Target, a response regulator transcription factor from Chloroflexota: MEIRLLFATPDPESLDLLHSLLASALELTPLQITPAHAGTRGQLMKRVKERCDDVVVLDWNMAQAGTPALIQELLTENMELRIVCLLPYHYRQYRTQVWQAGACSSIPKEHMEQEWFSSILCVMHRAMQREARIRAHYTGAPSPKSDEPLCCAPPSTTEPAT

Starting nanobody: QVQLQESGGGLVQAGGSLRLSCAASGSGFRLLFMGWYRQAPGKEREFVAAIGWSGLSKYRDSVKGRFTISRDNAKNTVYLQMNSLKPEDTAVYYCAALIRSGDSLLLYWGQGTQVTVSS

Predicted starting complex, target first:
Amino acid sequence: MEIRLLFATPDPESLDLLHSLLASALELTPLQITPAHAGTRGQLMKRVKERCDDVVVLDWNMAQAGTPALIQELLTENMELRIVCLLPYHYRQYRTQVWQAGACSSIPKEHMEQEWFSSILCVMHRAMQREARIRAHYTGAPSPKSDEPLCCAPPSTTEPAT
Amino acid sequence: QVQLQESGGGLVQAGGSLRLSCAASGSGFRLLFMGWYRQAPGKEREFVAAIGWSGLSKYRDSVKGRFTISRDNAKNTVYLQMNSLKPEDTAVYYCAALIRSGDSLLLYWGQGTQVTVSS
Repeated sequence: MEIRLLFATPDPESLDLLHSLLASALELTPLQITPAHAGTRGQLMKRVKERCDDVVVLDWNMAQAGTPALIQELLTENMELRIVCLLPYHYRQYRTQVWQAGACSSIPKEHMEQEWFSSILCVMHRAMQREARIRAHYTGAPSPKSDEPLCCAPPSTTEPAT
Repeated sequence: QVQLQESGGGLVQAGGSLRLSCAASGSGFRLLFMGWYRQAPGKEREFVAAIGWSGLSKYRDSVKGRFTISRDNAKNTVYLQMNSLKPEDTAVYYCAALIRSGDSLLLYWGQGTQVTVSS
């Protein structure tokens, strides 16, 4: 089963870094991931409406201070979507707002280390497990209960406190 | 722990109406979004309608203008008013809720209610 991962960022340098980090992480896991890209809010919304992706890595720069509202809009379109927010440290005061809007987690954009990217892989792995259960239900059997978290809800306590 | 209870399904003639209800029960959670999905035999589960805590609602294009989603926050209940029903609306309708419970973000599904539209 393949996780459909979307990198939503307008920044070419951020996109290159995300691809590099993903490549390194895939050497450590049996997951098969082919990421897509959305560089604009219009491209992002189109893909979400068409249900092209399972997980979105959402760059703050897509909407700036409007990021919590964008997360709400995306999840209204697709409640199964899993969102990890890249949140610059300078805007860390928005961490609670993006969390309350429904983001699975937020990662400081300046410190996308292997440990942080491995947390994204955990979110994606749980998404694969839920999709496998849902697809088994297509035979008309009763839906299995899903009480597993969508995310490995780690508190971001490794970020500097202010 | 959260449980979702759907009701209101049944058999109806084409052009008729049904009203689905879904109540969320439990404690220690905050509802972010509630909605309806449907699944016909041999098909993937598909989005029908959703409504967020702020009142923002979205609909599948094929049901726009015929279906109306609403919620009663005091009762933790979502409703789907389905008018001008067509045979292609026949499916099991599932209530879904995205909730925050402590640090966890959880997606719950109901058991489903059958809607059958005969021509």

The site centers on the target's helical residues Q72, L75, T76 and E77 and the following loop at M79 and E80. The nanobody's CDR3 also reaches target W99 to A103 and P149 to C151. Numbering is sequential along each chain, with no antibody scheme. Every structure and outcome here is a computed prediction, and none has been measured. Each trial mutates the parent, the best nanobody so far.

## Trial 1: position 100

Is it true that R100I, in CDR3, would favor binding? No, it is predicted to disfavor it strongly. The arginine lies against target W99 and hydrogen bonds to the backbone of W99 and A103. An isoleucine side chain cannot make those bonds, which may be why the variant has no reliable placement.

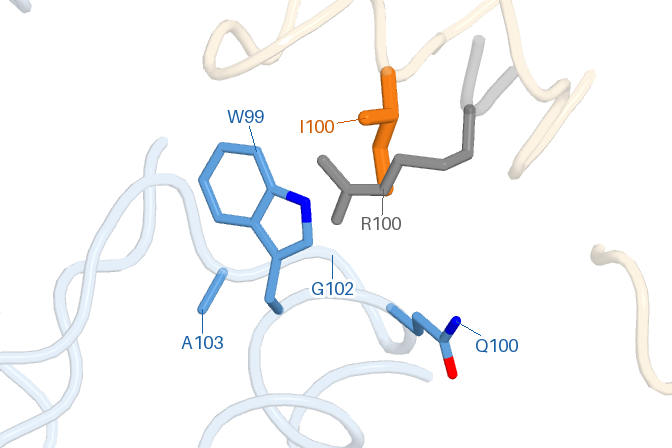
R100I beside target W99 and A103, with the old side chain gray, the new one orange and target residues blue. Throughout, dashed lines are the polar contacts of just the one model drawn; some don't hold up in repeat predictions, and the text doesn't count them.

## Trial 2: position 33

Does F33I, in CDR1, raise, lower or preserve predicted binding? It raises it greatly, and the variant becomes the parent. Isoleucine keeps the ring's contacts with target L75, T76 and M79 but drops Q72. Binder R30 gains a hydrogen bond to the target's Q100 backbone, and binder A50 and L56 add contacts. In this parent, the smaller side chain may let its neighbors settle closer.

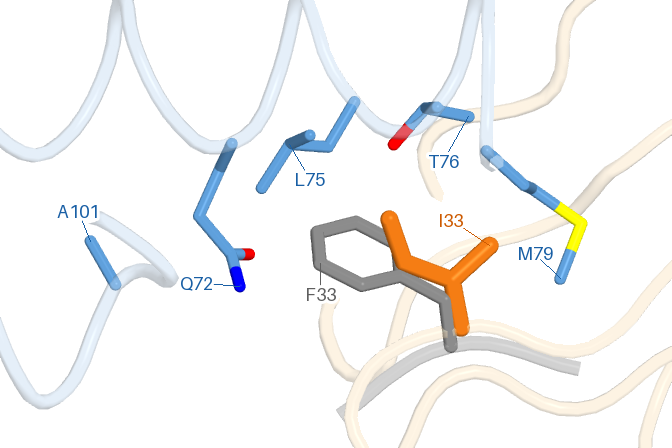
F33I with target Q72, L75, T76 and M79.

## Trial 3: positions 33 and 100

Do I33F and R100G undermine what the parent does well? Yes, predicted binding falls sharply. No dependable pose emerges. The pair reverses the previous gain and removes the arginine that holds the target backbone, so both may contribute.

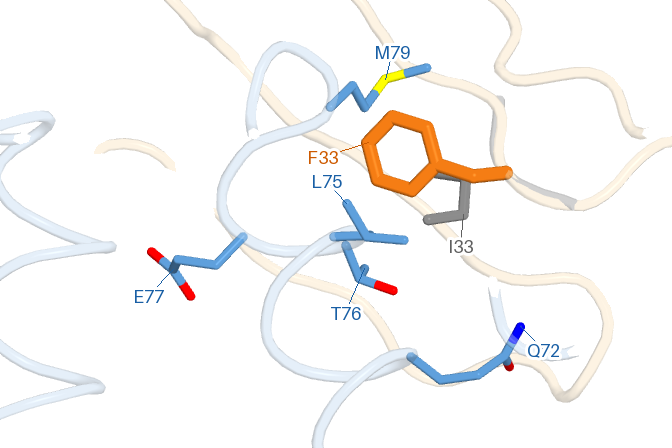
I33F laid onto the parent's pose, near target L75, T76 and M79.

## Trial 4: position 53

Would W53S, in CDR2, favor binding? No, predicted binding is about the same, and the parent stays. Tryptophan hydrogen bonds to target Q72, whereas serine makes no lasting contact, so that bond appears dispensable.

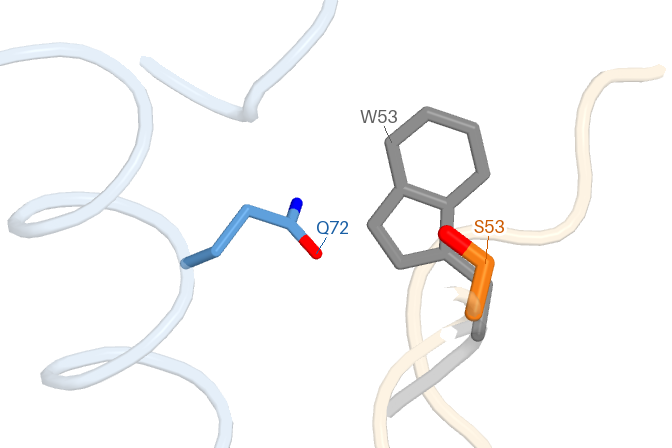
W53S beside target Q72.

## Trial 5: position 35

Does G35I, in CDR1, strengthen, weaken or maintain predicted binding? It weakens it greatly. Glycine only grazes target M79. Isoleucine presses on T76 and M79, but the pose shifts and binder I33 loses both. The added bulk seems to displace packing that already works.

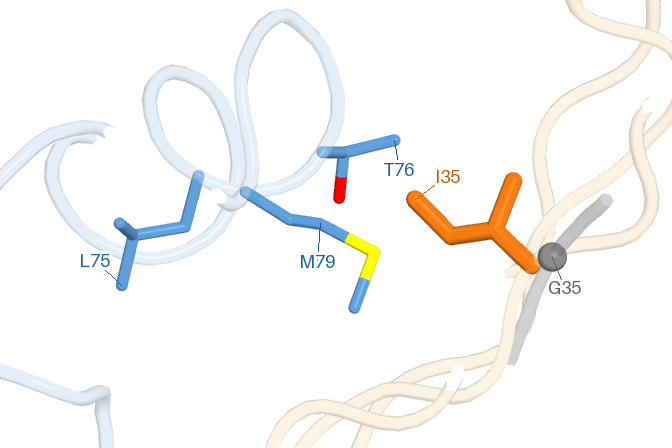
G35I with target L75, T76 and M79.

## Trial 6: positions 30 and 100

Do R30S and R100G undercut the parent's predicted binding? Yes, severely. Neither replacement holds a contact, so the hydrogen bonds to the target backbone at W99, Q100 and A103 disappear. Trial 1 suggests that losing binder R100 could be enough, though the two effects are not separated here.

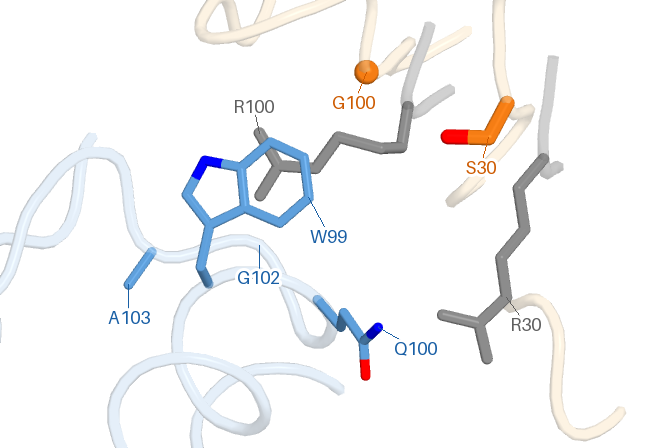
R30S and R100G with target W99, Q100 and A103.

## Trial 7: position 35

Is G35R expected to favor binding? No, it is expected to disfavor it strongly. Arginine hydrogen bonds to the backbone of target T76 and E77, but brings positive charge close to target R51, which loses its contact with binder F47. Since uncharged isoleucine also fares badly, limited room is the likelier shared cause.

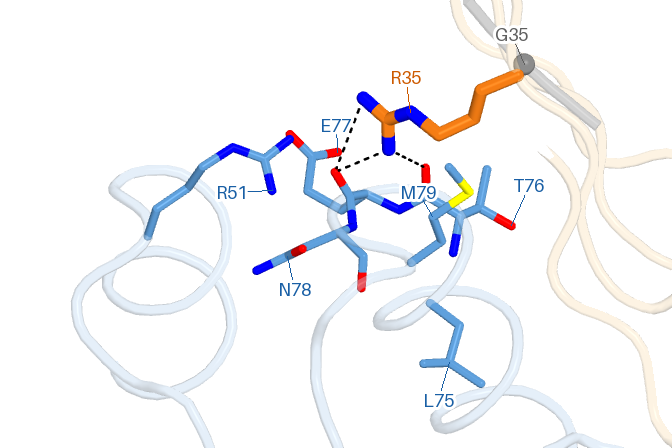
G35R with target R51, T76, E77 and M79.

## Trial 8: positions 52 and 53

Do G52S and W53A, in CDR2, raise, lower or preserve predicted binding? They raise it, and both are carried forward. Serine brushes target Q72 and T76, where glycine brushes only T76, and alanine gives up the bond to Q72. Binder Y37 gains packing against target M79. These modest changes do not clearly explain the gain, and neither mutation can take sole credit.

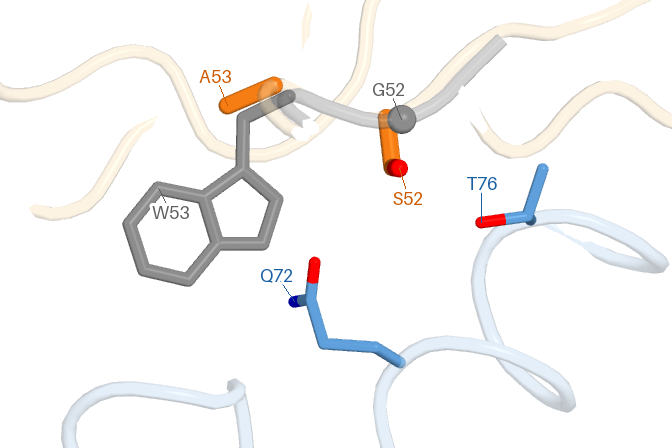
G52S and W53A beside target Q72 and T76.

## Trial 9: position 98

Does L98K, in CDR3, undermine the parent's strengths? No, it builds on them, improving predicted binding and giving a new parent. Leucine rests on target L75. Lysine instead hydrogen bonds to the loop backbone at M79 and L81 and forms a salt bridge with E131, which plausibly outweighs the like charge of nearby target R82. The pose shifts: binder L105 leaves target L150, while binder Y37 bonds to target E80 and binder Y94 meets target T139.

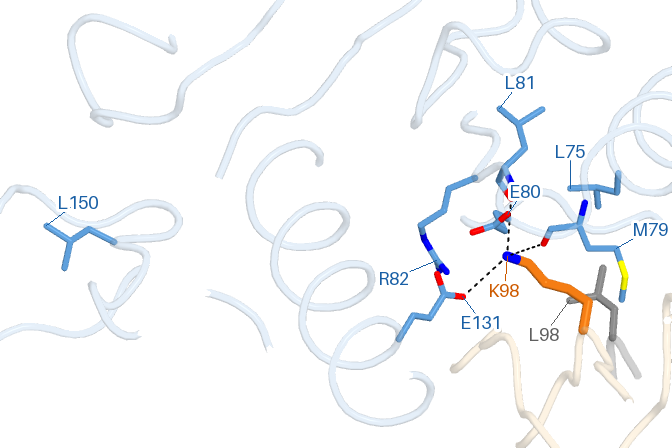
L98K with target L75, M79, L81, R82 and E131.

## Trial 10: position 56

Is it true that L56K, in CDR2, would favor binding? No, the prediction hardly moves, and the parent stays. Leucine lies against target E73 and T76, while lysine only skims T76 and forms no salt bridge with E73. This packing seems to matter little.

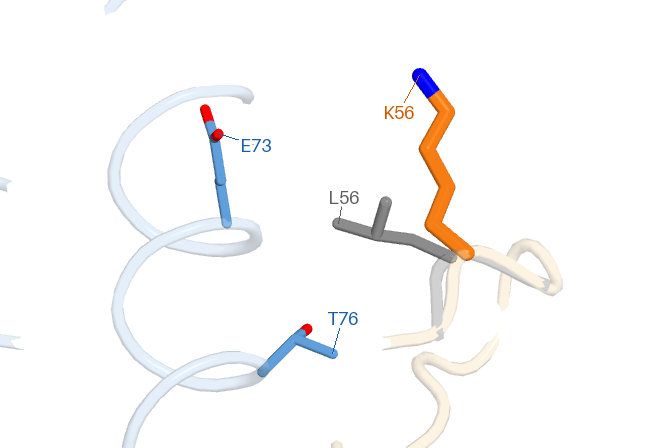
L56K beside target E73 and T76.

## Trial 11: position 106

Does L106W, in CDR3, increase, reduce or preserve predicted binding? It reduces it drastically. Leucine nestles against a target helix at A127, R130, E131 and I134. The tryptophan variant cannot be placed with confidence, perhaps because its rings are too large for that space.

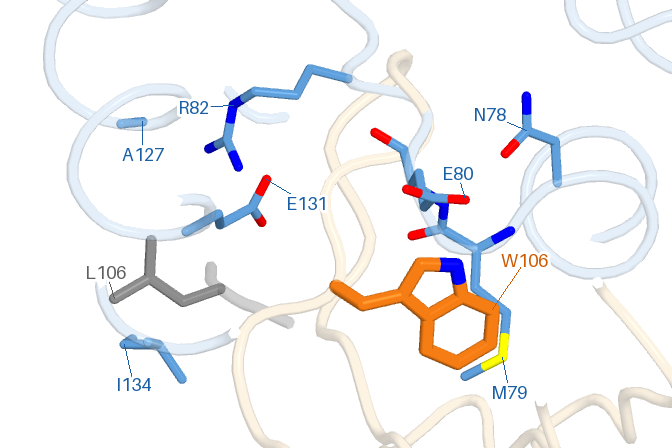
L106W laid onto the parent's pose, near target A127, E131 and I134.

## Trial 12: position 33

Does I33F undermine what this parent does well? No, it keeps pace in the prediction, though isoleucine is retained. Both side chains cover target L75, T76 and M79, and phenylalanine adds Q72. Isoleucine's advantage in trial 2 apparently depends on the surrounding sequence and pose.

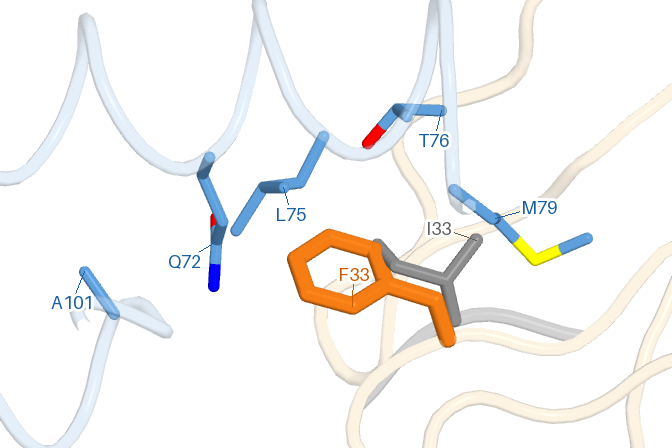
I33F with target Q72, L75, T76 and M79.

## Trial 13: positions 30 and 98

Would R30S with K98L favor binding? No, the pair is predicted to disfavor it. Serine drops the bond to target Q100. Leucine trades lysine's backbone bonds and salt bridge for contact with target L75, and CDR3 returns to target P149 and L150. Trial 9 points to K98L as a likely cause, but the share of R30S is unknown.

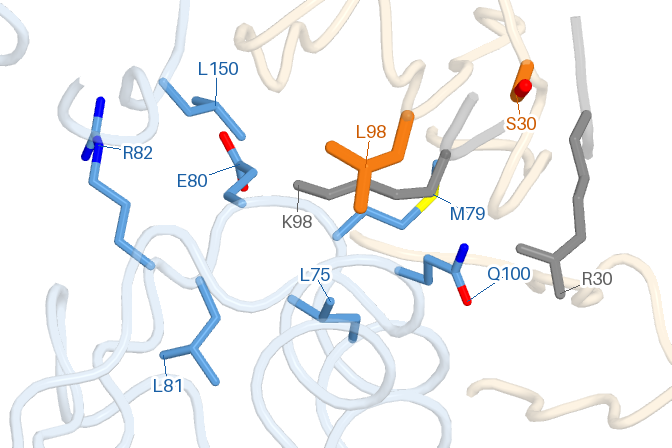
R30S and K98L with target L75, M79, L81 and Q100.

## Trial 14: position 107

Does L107W, in CDR3, raise, lower or preserve predicted binding? It lowers it. Tryptophan keeps the contacts with target M79 and E80 and the backbone bond to E131, but leans on R135 in place of E131. Binder R45 loses its salt bridge to target E80, and binder Y94 leaves target T139, suggesting that the bulk unsettles the nearby framework.

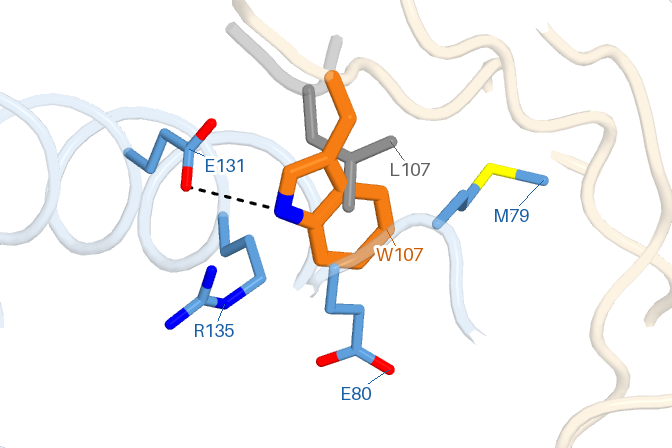
L107W with target M79, E80, E131 and R135.

## Trial 15: positions 58 and 101

Do K58S, in CDR2, and S101T, in CDR3, erode the parent's predicted binding? No, the variant holds level, and neither is kept. Serine 58 loses the salt bridge to target E77, but still touches T76 and E77 and adds a hydrogen bond to the T76 backbone. Binder position 101 has no lasting contact with either side chain.

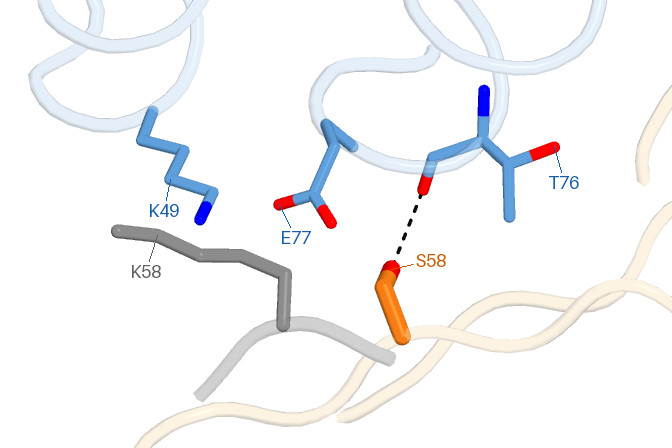
K58S near target K49, T76 and E77.

## Trial 16: position 58

Would K58S alone favor binding? No, predicted binding is essentially unaffected, and lysine stays. The same exchange appears, with a bond to the target's T76 backbone perhaps offsetting the lost salt bridge. This also suggests that S101T is neutral.

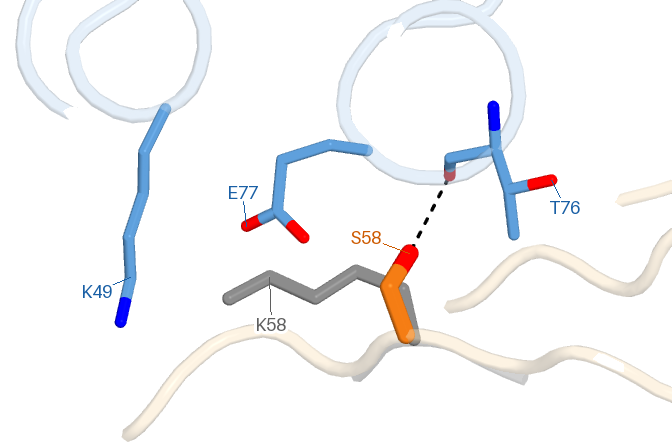
K58S beside target T76 and E77.

## Trial 17: position 30

Does R30Q, in CDR1, raise, lower or preserve predicted binding? It preserves it, and the parent is unchanged. Arginine hydrogen bonds to the backbone of target Q100, which glutamine scarcely reaches. That bond therefore seems optional, consistent with the other mutations driving the losses in trials 6 and 13.

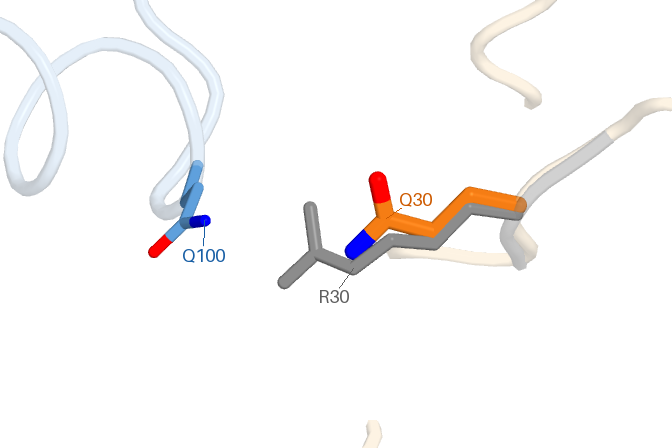
R30Q beside target Q100.

## What does this target want from a binder?

The best design comes from trial 9 and carries F33I, G52S, W53A and L98K. It is predicted to bind far better than the start, with a confidently modelled interface.

Its sequence: QVQLQESGGGLVQAGGSLRLSCAASGSGFRLLIMGWYRQAPGKEREFVAAISASGLSKYRDSVKGRFTISRDNAKNTVYLQMNSLKPEDTAVYYCAAKIRSGDSLLLYWGQGTQVTVSS

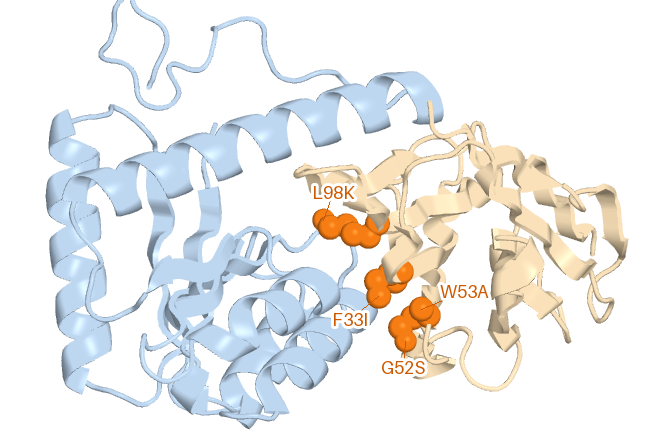
The final complex, with the target pale blue, the binder pale orange and side chains that differ from the start as orange spheres.

The predictions favor a CDR3 with two basic anchors that hydrogen bond to the target's backbone. Binder R100 holds target W99 and A103, and binder K98 holds target M79 and L81 while pairing with E131. They also favor leucine over tryptophan at binder 106, against the helix bearing target E131, and at 107, between that helix and the M79 loop.

Over target L75, T76 and M79, they favor a hydrophobic residue at binder 33, where isoleucine matches or beats phenylalanine, and glycine at 35. In CDR2, serine 52 and alanine 53 are favored as a pair. Binder positions 30, 56 and 58 tolerate glutamine, lysine and serine respectively.

The changes to avoid are removing either basic anchor and adding bulk at binder 35, 106 or 107. A larger side chain can make new contacts of its own and still lower predicted binding when its neighbors lose theirs.